Designing a minibinder for a putative nucleic acid-binding protein from Neolewinella

Target sequence: MRAVIADTSCLIIFTKLDQLDILRDTFQGLATTDKVAEEFGPLPNWINVTTEYDRGLYTELSQTLGIGESSCIALAAGEQDALLIIDDRQAKRTAEGIGVECIGSLGTLLIAKQHGVIDQVGHLLDEIQKTDFRVSKKIIDTVRRLAGEL

Starting binder: DEEEEERIEFLKRFIDVFIELFEDMDGGDSRRLKRAAAKVGSRLGRAETPDEQLAILVRLFDVIIDYFMYDEDDEQ

In silico complex, binder last:
């Protein structure tokens, strides 16, 4: 079973949608770090908050990346098979460079639909466009097409 | 087997979107999609479970998102 790790942005987006349970129902367990929890605030008890990640790597990454992102990448790098949910482009490239597999928040919605956790993504995409989450109309339309809702 | 049919239809839509993006691309961005396509084809041919299929799609979807965000950073 692969470890699934969520960065702050993913938690914020799904909380703004009032759909944090999608993450619980899509994945077999969800983890994050103490740094993300400090940044985000109170989390439901089904999210495993940990402090056990390579501090040397975290310190190195934090020179160029955000604190939450750095801690999540360091946590993911210590797992034999992890999936990191993270949206920042530079953080994703850095994680991939050290062998950590990543996906963004929109990809997570597609996985949730494919697993049968949600019936449609379109309504959630409409709600996301009302938030401060920066995403182009072209990406939104692509997600609708991939979901079979266009 | 109904669930398997839904996954196959998702893969078809994914491939169609990927091909369309590839036809619109120039130069360096096409190398990233070409590498992703090669990985997808090889891994899909070996995928035996729904979880393996999702892992393959996670990687390809991330390449698609990165392409659109990079080339159209100024658009909304």
């Amino acid at each position: 079973m692969r470890a699934v790790i969520a960065d702050t942005s993913c938690l914020i987006i799904f909380t703004k949608l009032d759909q944090l349970d999608i993450l619980r129902d899509t994945f077999q367990g969800l983890a994050t770090t103490d740094k993300v929890a400090e940044e985000f605030g109170p989390l439901p008890n089904w999210i495993n908050v940990t402090t056990e990640y390579d501090r040397g790597l975290y310190t190195e990454l934090s020179q160029t990346l955000g604190i939450g992102e750095s801690s999540c990448i360091a946590l993911a790098a210590g797992e034999q098979d992890a999936l990191l949910i993270i949206d920042d482009r530079q953080a994703k490239r850095t994680a991939e460079g050290i062998g950590v597999e990543c996906i963004g928040s929109l990809g997570t919605l597609l996985i949730a639909k494919q697993h049968g956790v949600i019936d449609q993504v379109g309504h959630l995409l409409d709600e996301i466009q009302k938030t401060d989450f920066r995403v182009s109309k072209k990406i939104i339309d692509t997600v609708r097409r991939l979901a079979g809702e266009l | 087997d109904e669930e398997e049919e839904e996954r196959i239809e998702f893969l078809k839509r994914f491939i169609d979107v990927f091909i369309e993006l590839f036809e619109d691309m120039d130069g360096g961005d096409s190398r990233r999609l070409k590498r992703a396509a090669a990985k997808v084809g090889s891994r899909l041919g070996r995928a035996e479970t729904p979880d393996e299929q999702l892992a393959i799609l996670v990687r390809l979807f991330d390449v698609i998102i990165d392409y659109f965000m990079y080339d159209e950073d100024d658009e909304q």

Every structure and binding outcome here is a prediction from modeled complexes, not a measurement.

1. What does E20D + L54K do to the starting binder, our first template? Predicted affinity decreases, and the template stays. In the template, Glu20 on helix 1 forms a salt bridge with target Arg145, and Leu54 on helix 3 rests against target Gln114. A shorter acid or a newly charged neighbor could disturb these contacts, but the variant cannot be placed reliably enough to tell.

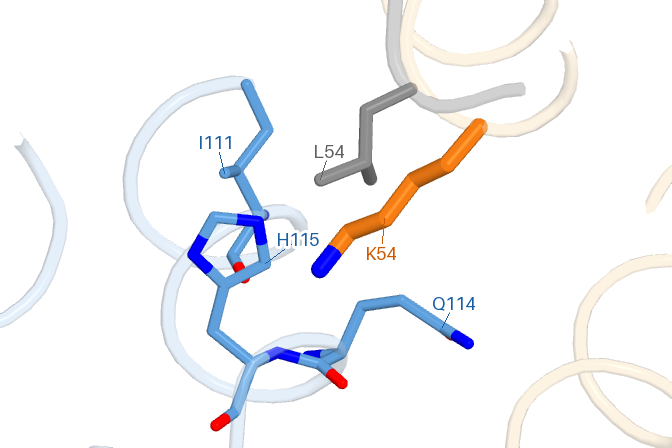
L54K, overlaid on the template's pose near target Ile111, Gln114 and His115, with old side chains gray, new ones orange and target residues blue. Dashes in these pictures mark polar contacts in a single prediction; the text counts only contacts that most of the models share.

2. How does A55I + M69A fare? It is more likely to bind, by the model, and becomes the template. On helix 3, Ala55 only grazed the target, whereas Ile55 nestles against target Leu83 and Ile111. Ala69 gives up most of methionine's contact with target Ile139. The new hydrophobic packing plausibly outweighs that loss, though neither mutation is tested alone.

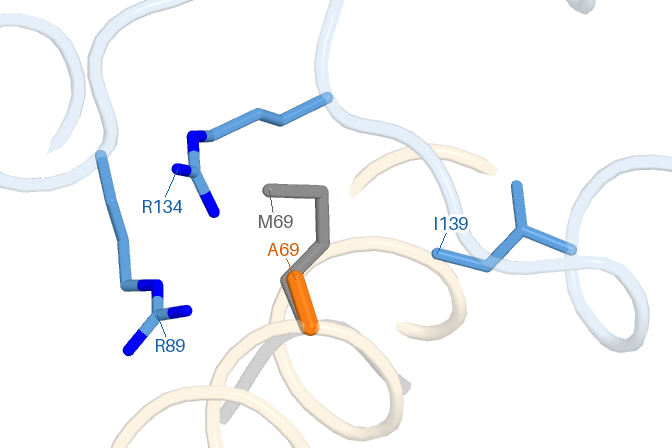
M69A beside target Arg89, Arg134 and Ile139.

3. What about V58T + D62W, both on helix 3? Predicted affinity decreases sharply, so neither is kept. Binder Val58 lies against target Ile103, Gly107 and Ile111, while binder Asp62 pairs with target Lys92 and hydrogen-bonds to the Gly104 backbone. The variant has no trustworthy pose, but a hydroxyl in a greasy patch and a bulky ring replacing an acid are both plausible liabilities.

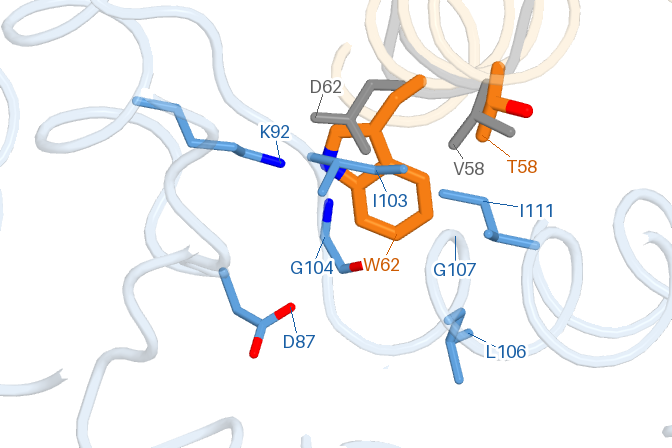
V58T + D62W among target Lys92, Ile103, Gly104, Gly107 and Ile111.

4. Does I65L + D66E change anything? Predicted affinity holds about steady, and the template stays. On helix 3, Leu65 touches target Ile139 just as isoleucine did, and the longer Glu66 pairs with target Arg93 instead of Lys92. Binder Tyr70 gains a hydrogen bond to target Arg93 while binder Asp62 loses its bond to target Gly104, perhaps an even trade.

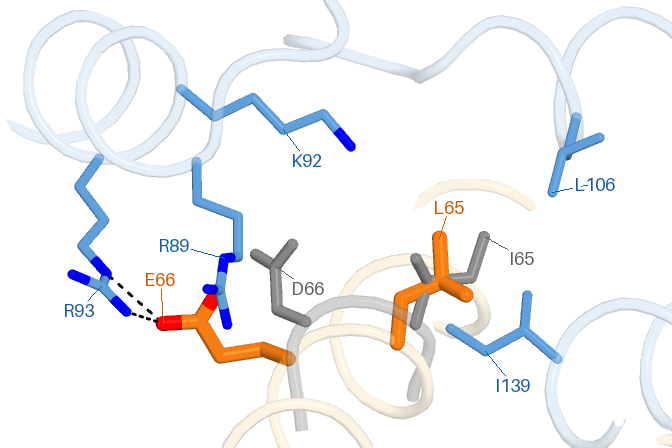
I65L + D66E near target Lys92, Arg93 and Ile139.

5. What comes of D62M + Y70D? The model finds it about as likely to bind, and it is not adopted. Met62 lies against target Lys92, Ile103 and Gly104 but cannot make aspartate's salt bridge or hydrogen bond. Late in helix 3, Asp70 replaces tyrosine's packing on target Arg89 with salt bridges to Arg89 and Arg93, which may compensate.

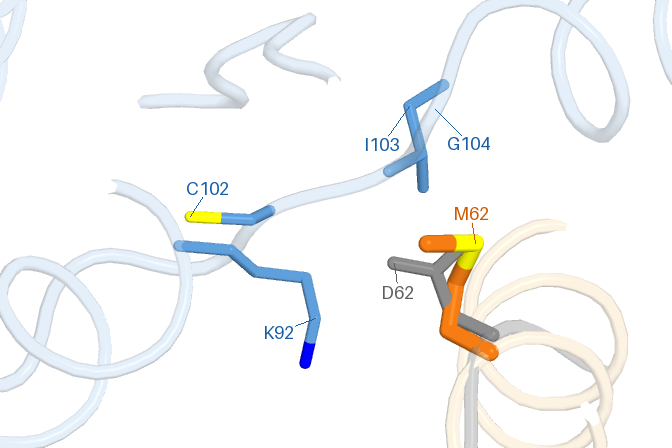
D62M beside target Lys92, Ile103 and Gly104.

6. And R13Y + Y70D? This variant is less likely to bind, by the model, and is set aside. On helix 1, Arg13 hydrogen-bonds to the backbone of target Leu146. Tyr13 bonds to that of Arg145 instead, still touching Leu146 and Gly148. Binder Asp70 pairs with target Arg89. A rigid ring may suit this helix end less than flexible arginine, but the contacts show no clear cause.

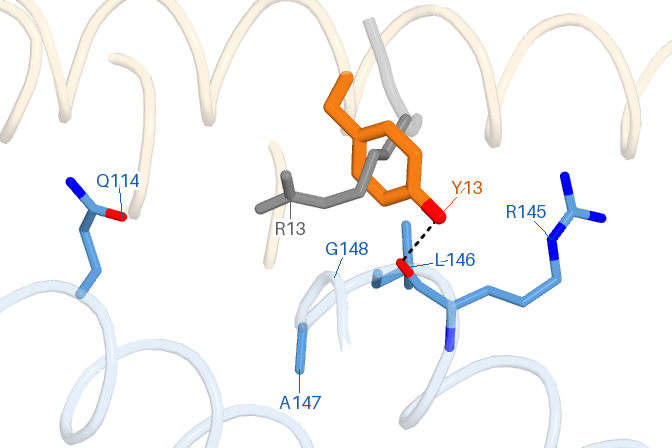
R13Y near target Arg145, Leu146 and Gly148.

7. Where does R59L + F68I lead? Predicted affinity increases, giving a new template. On helix 3, Leu59 gives up arginine's salt bridges to target Glu96 and Glu101 and settles against Glu101 and Ile103. Ile68 keeps phenylalanine's contacts with target Lys138 and Ile139 and adds Thr142. Better nonpolar fit may be responsible, although binder Arg32 and Asp66 also gain salt bridges, to target Glu96 and Arg93 respectively.

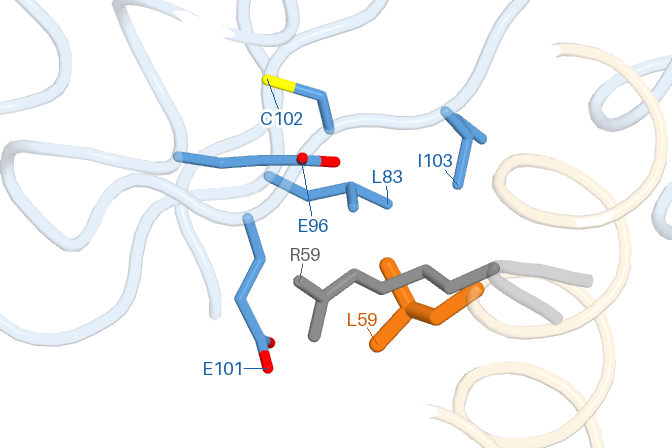
R59L near target Glu96, Glu101 and Ile103.

8. What is the effect of V17T + Y70D? Predicted affinity is essentially unchanged, as is the template. On helix 1, Val17 packs against target Arg145 and Leu146, while Thr17 keeps Leu146 and hydrogen-bonds to Arg145. Binder Asp70 pairs with target Arg89 and Arg93, but binder Asp66 loses Arg93, so the acids may partly be sharing one partner.

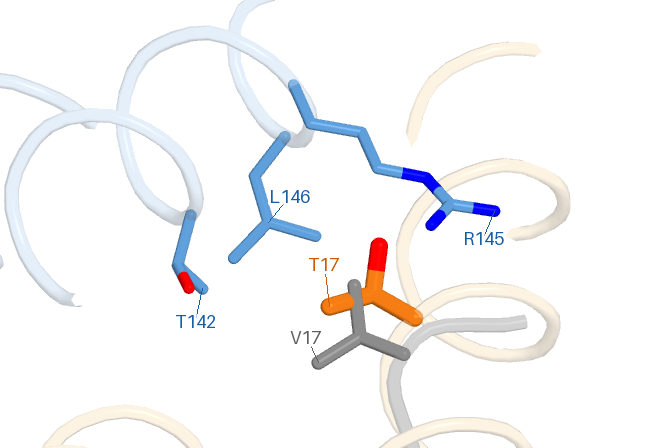
V17T beside target Thr142, Arg145 and Leu146.

9. How does the model judge D62M + D66E? The binder is far less likely to bind, and the pair is dropped. In the template, Asp62 pairs with target Lys92 and Asp66 with target Arg89 and Arg93. Each mutation was tolerated in an earlier combination, so altering both acids together may be the problem, though the variant's pose is too uncertain to confirm it.

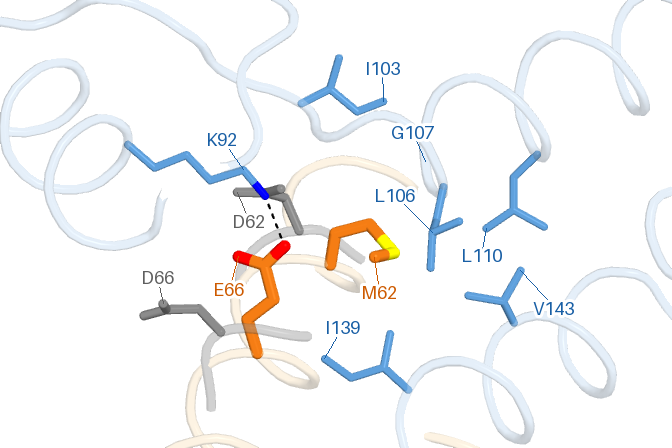
D62M + D66E with target Lys92, Ile103, Leu106 and Ile139.

10. What happens with R7L + Y70D? Predicted affinity increases, and this becomes the template. On helix 1, Arg7 had no lasting contact and Leu7 merely brushes target Gln114, but nearby binder Phe10 now reaches target Leu110. Binder Asp70 bridges target Arg89 and Arg93, where tyrosine only skimmed Arg89. Earlier variants containing Y70D brought no gain, so those bridges alone may not explain this one.

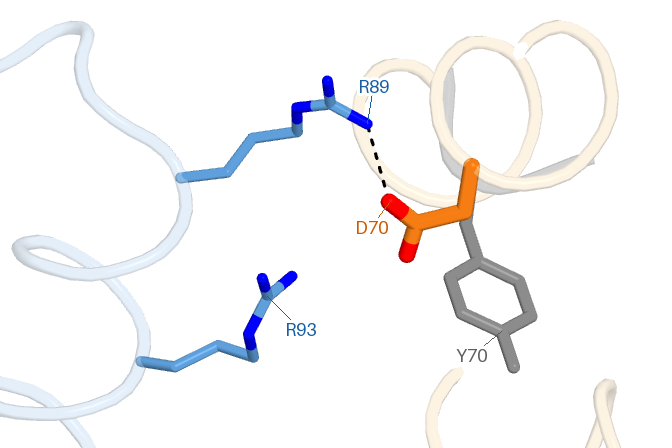
Y70D facing target Arg89 and Arg93.

11. How does D62M + D66E behave with binder Asp70 in place? Predicted affinity again decreases steeply, and the template stays. Met62 touches target Ile103 and Gly104 without bonding to the backbone, and Glu66 turns from target Lys92 to Arg89 and Arg93. Both aspartates had paired with Lys92, and neither replacement does, which suggests that this lysine needs an acidic partner.

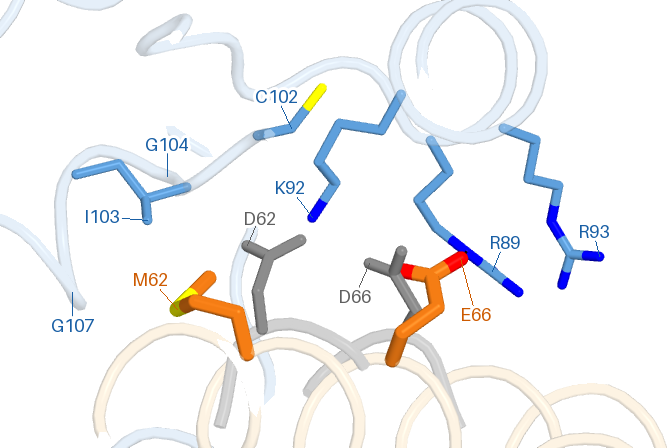
D62M + D66E among target Arg89, Lys92, Arg93, Ile103 and Gly104.

12. What does E6Y + R32K bring? The model rates it less likely to bind, so it is not kept. On helix 1, Glu6 hardly reached target Gln114, while Tyr6 makes a backbone hydrogen bond with it. On helix 2, Lys32 loses arginine's salt bridge to target Glu96, along with its unfavorable closeness to Arg93. Binder Asp66 also lets go of target Lys92, which may contribute.

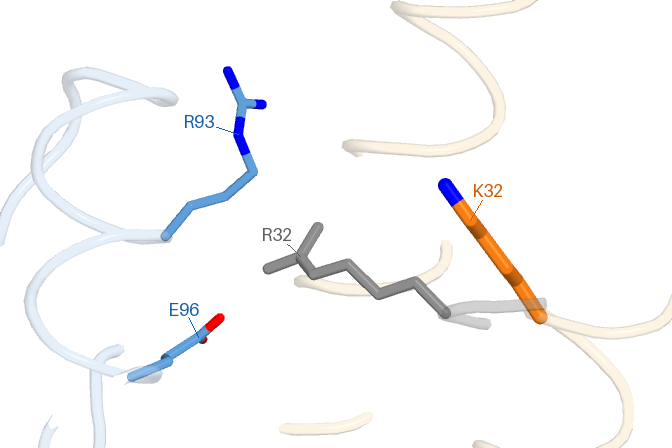
R32K near target Arg93 and Glu96.

13. What follows from P50L + F61A, both on helix 3? Predicted affinity increases, and both are carried forward. Position 50 makes no steady contact either way. Phe61 lay against target Leu106, Gly107, Leu110, Val143 and Leu146, whereas Ala61 only skims Leu110 and Leu146. Binder Ile65 now reaches target Val143, so the helix may seat differently, but the contacts do not really explain the gain.

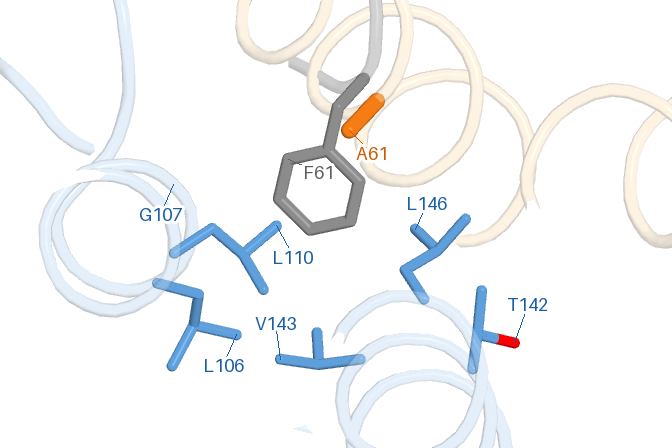
F61A facing target Leu106, Leu110, Val143 and Leu146.

14. How about R13S + R43L? This binder is much less likely to bind, by the model, and is discarded. Ser13 keeps a hydrogen bond to the backbone of target Arg145 but loses arginine's bond to Leu146 and its contact with Gly148. On helix 2, Leu43 forfeits a salt bridge to target Glu101. Either lost arginine could matter, and new salt bridges from binder Lys39 and Arg46 apparently do not compensate.

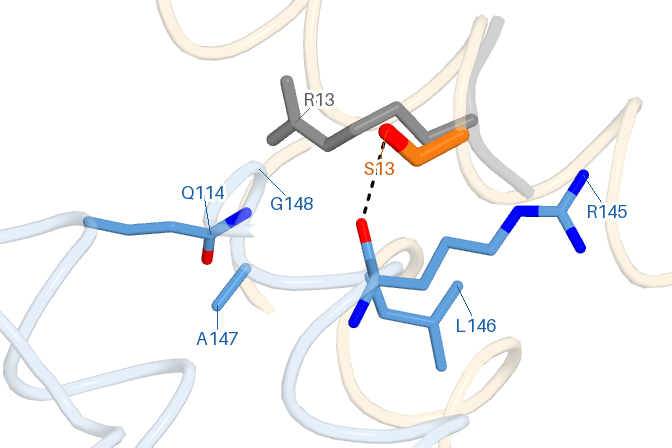
R13S near target Arg145, Leu146 and Gly148.

15. What does F14V + I64L do? Predicted affinity increases, making this the template. On helix 1, Val14 sits against target Leu146, which phenylalanine had come to touch only lightly. On helix 3, Leu64 loses isoleucine's faint contact with target Thr142. A compact residue may fit better beside Leu146, though the two mutations cannot be separated.

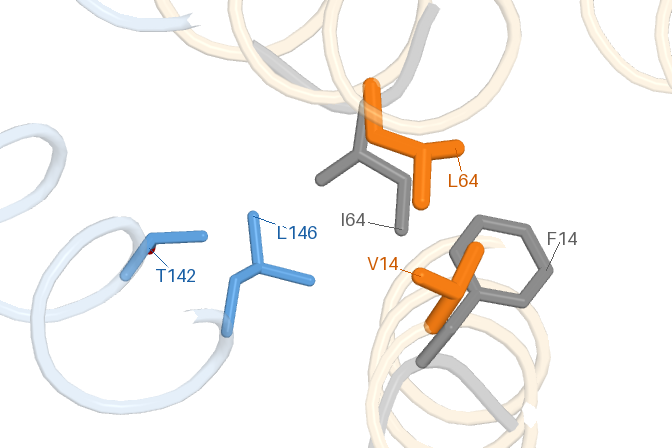
F14V + I64L near target Thr142 and Leu146.

16. And V17T + D62M? Predicted affinity decreases, so the template stays. This time binder Thr17 touches only target Arg145, losing valine's contact with Leu146. Binder Met62 rests on target Ile103 and Gly107 without the Lys92 salt bridge or Gly104 hydrogen bond. Both mutations were tolerated alongside Y70D, whose new salt bridges may have masked a cost.

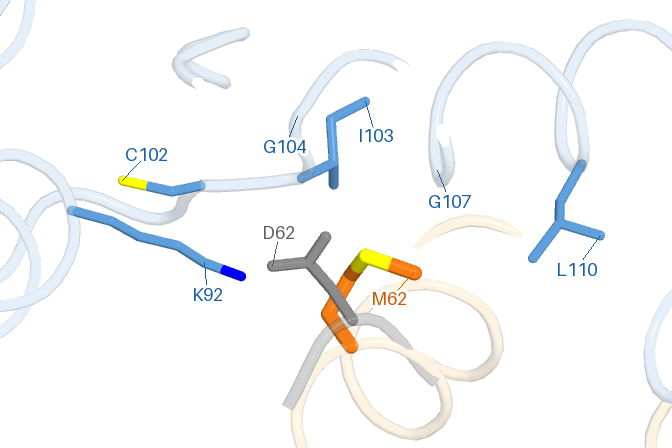
D62M near target Lys92, Ile103, Gly104 and Gly107.

17. What comes of R32W + E72Y? The modeled chance of binding falls a long way, and neither is kept. Trp32 removes the repulsion between binder Arg32 and target Arg93 but finds no stable partner. At the end of helix 3, Tyr72 loses glutamate's hydrogen bond to target Ser136. Large rings may be unsuited to these polar edges, though the contact changes hardly account for so large a drop.

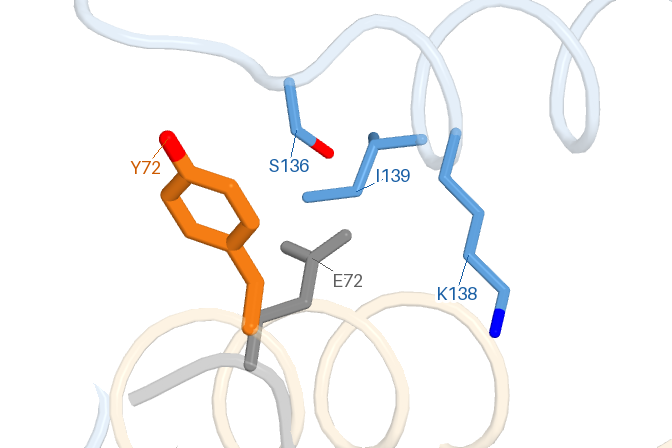
E72Y near target Ser136, Lys138 and Ile139.

18. Does G45A + Y67F make a difference? Predicted affinity stays about level, and the template is retained. Neither position 45 on helix 2 nor position 67 on helix 3 is in steady contact with the target, before or after, which fits the result.

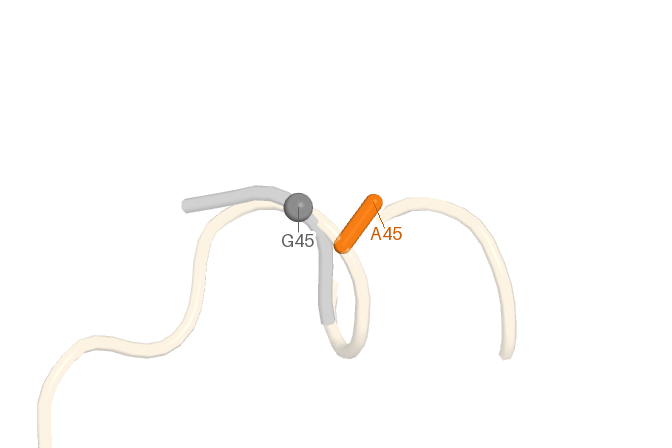
G45A, with no target residue close enough to draw.

The best design is the template from variant 15, carrying R7L + F14V + P50L + A55I + R59L + F61A + I64L + F68I + M69A + Y70D. Its interface is modeled with confidence, and it is predicted to be far more likely to bind than the starting binder.

Final binder: DEEEEELIEFLKRVIDVFIELFEDMDGGDSRRLKRAAAKVGSRLGRAETLDEQLIILVLLADVLIDYIADDEDDEQ

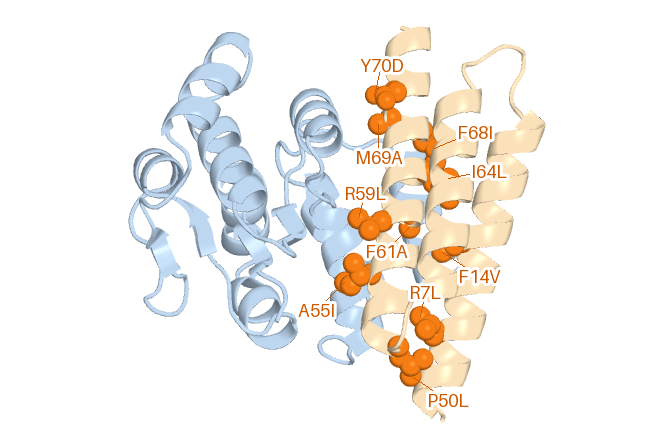
The final complex, with the target pale blue, the binder pale orange and side chains that differ from the start as orange spheres.

What does this target want? Mutations came in pairs, so single-position lessons are inferences. The predictions favor aliphatic side chains along binder helix 3: Ile55, Val58 and Leu59 over target Ile103 and Ile111, Leu54 at target Gln114, and Ile65 and Ile68 against the target helix running from Lys138 to Leu146. Binder Phe10, Val14 and Val17 gather around target Leu146, and small residues suffice at binder positions 61 and 69.

They also favor acids facing the target's basic patch of Arg89, Lys92 and Arg93: binder Asp66, Asp70 and especially Asp62, which also bonds to the backbone of target Gly104. At the edges, they favor keeping binder Arg13 by the backbone of target Leu146, Glu20 at target Arg145, Arg43 at target Glu101 and Glu72 at target Ser136.

The models argue against leaving target Lys92 without an acid or shortening binder Arg13. They also discourage combinations that put polar residues at binder positions 54 and 58, or large rings at 13, 32, 62 and 72.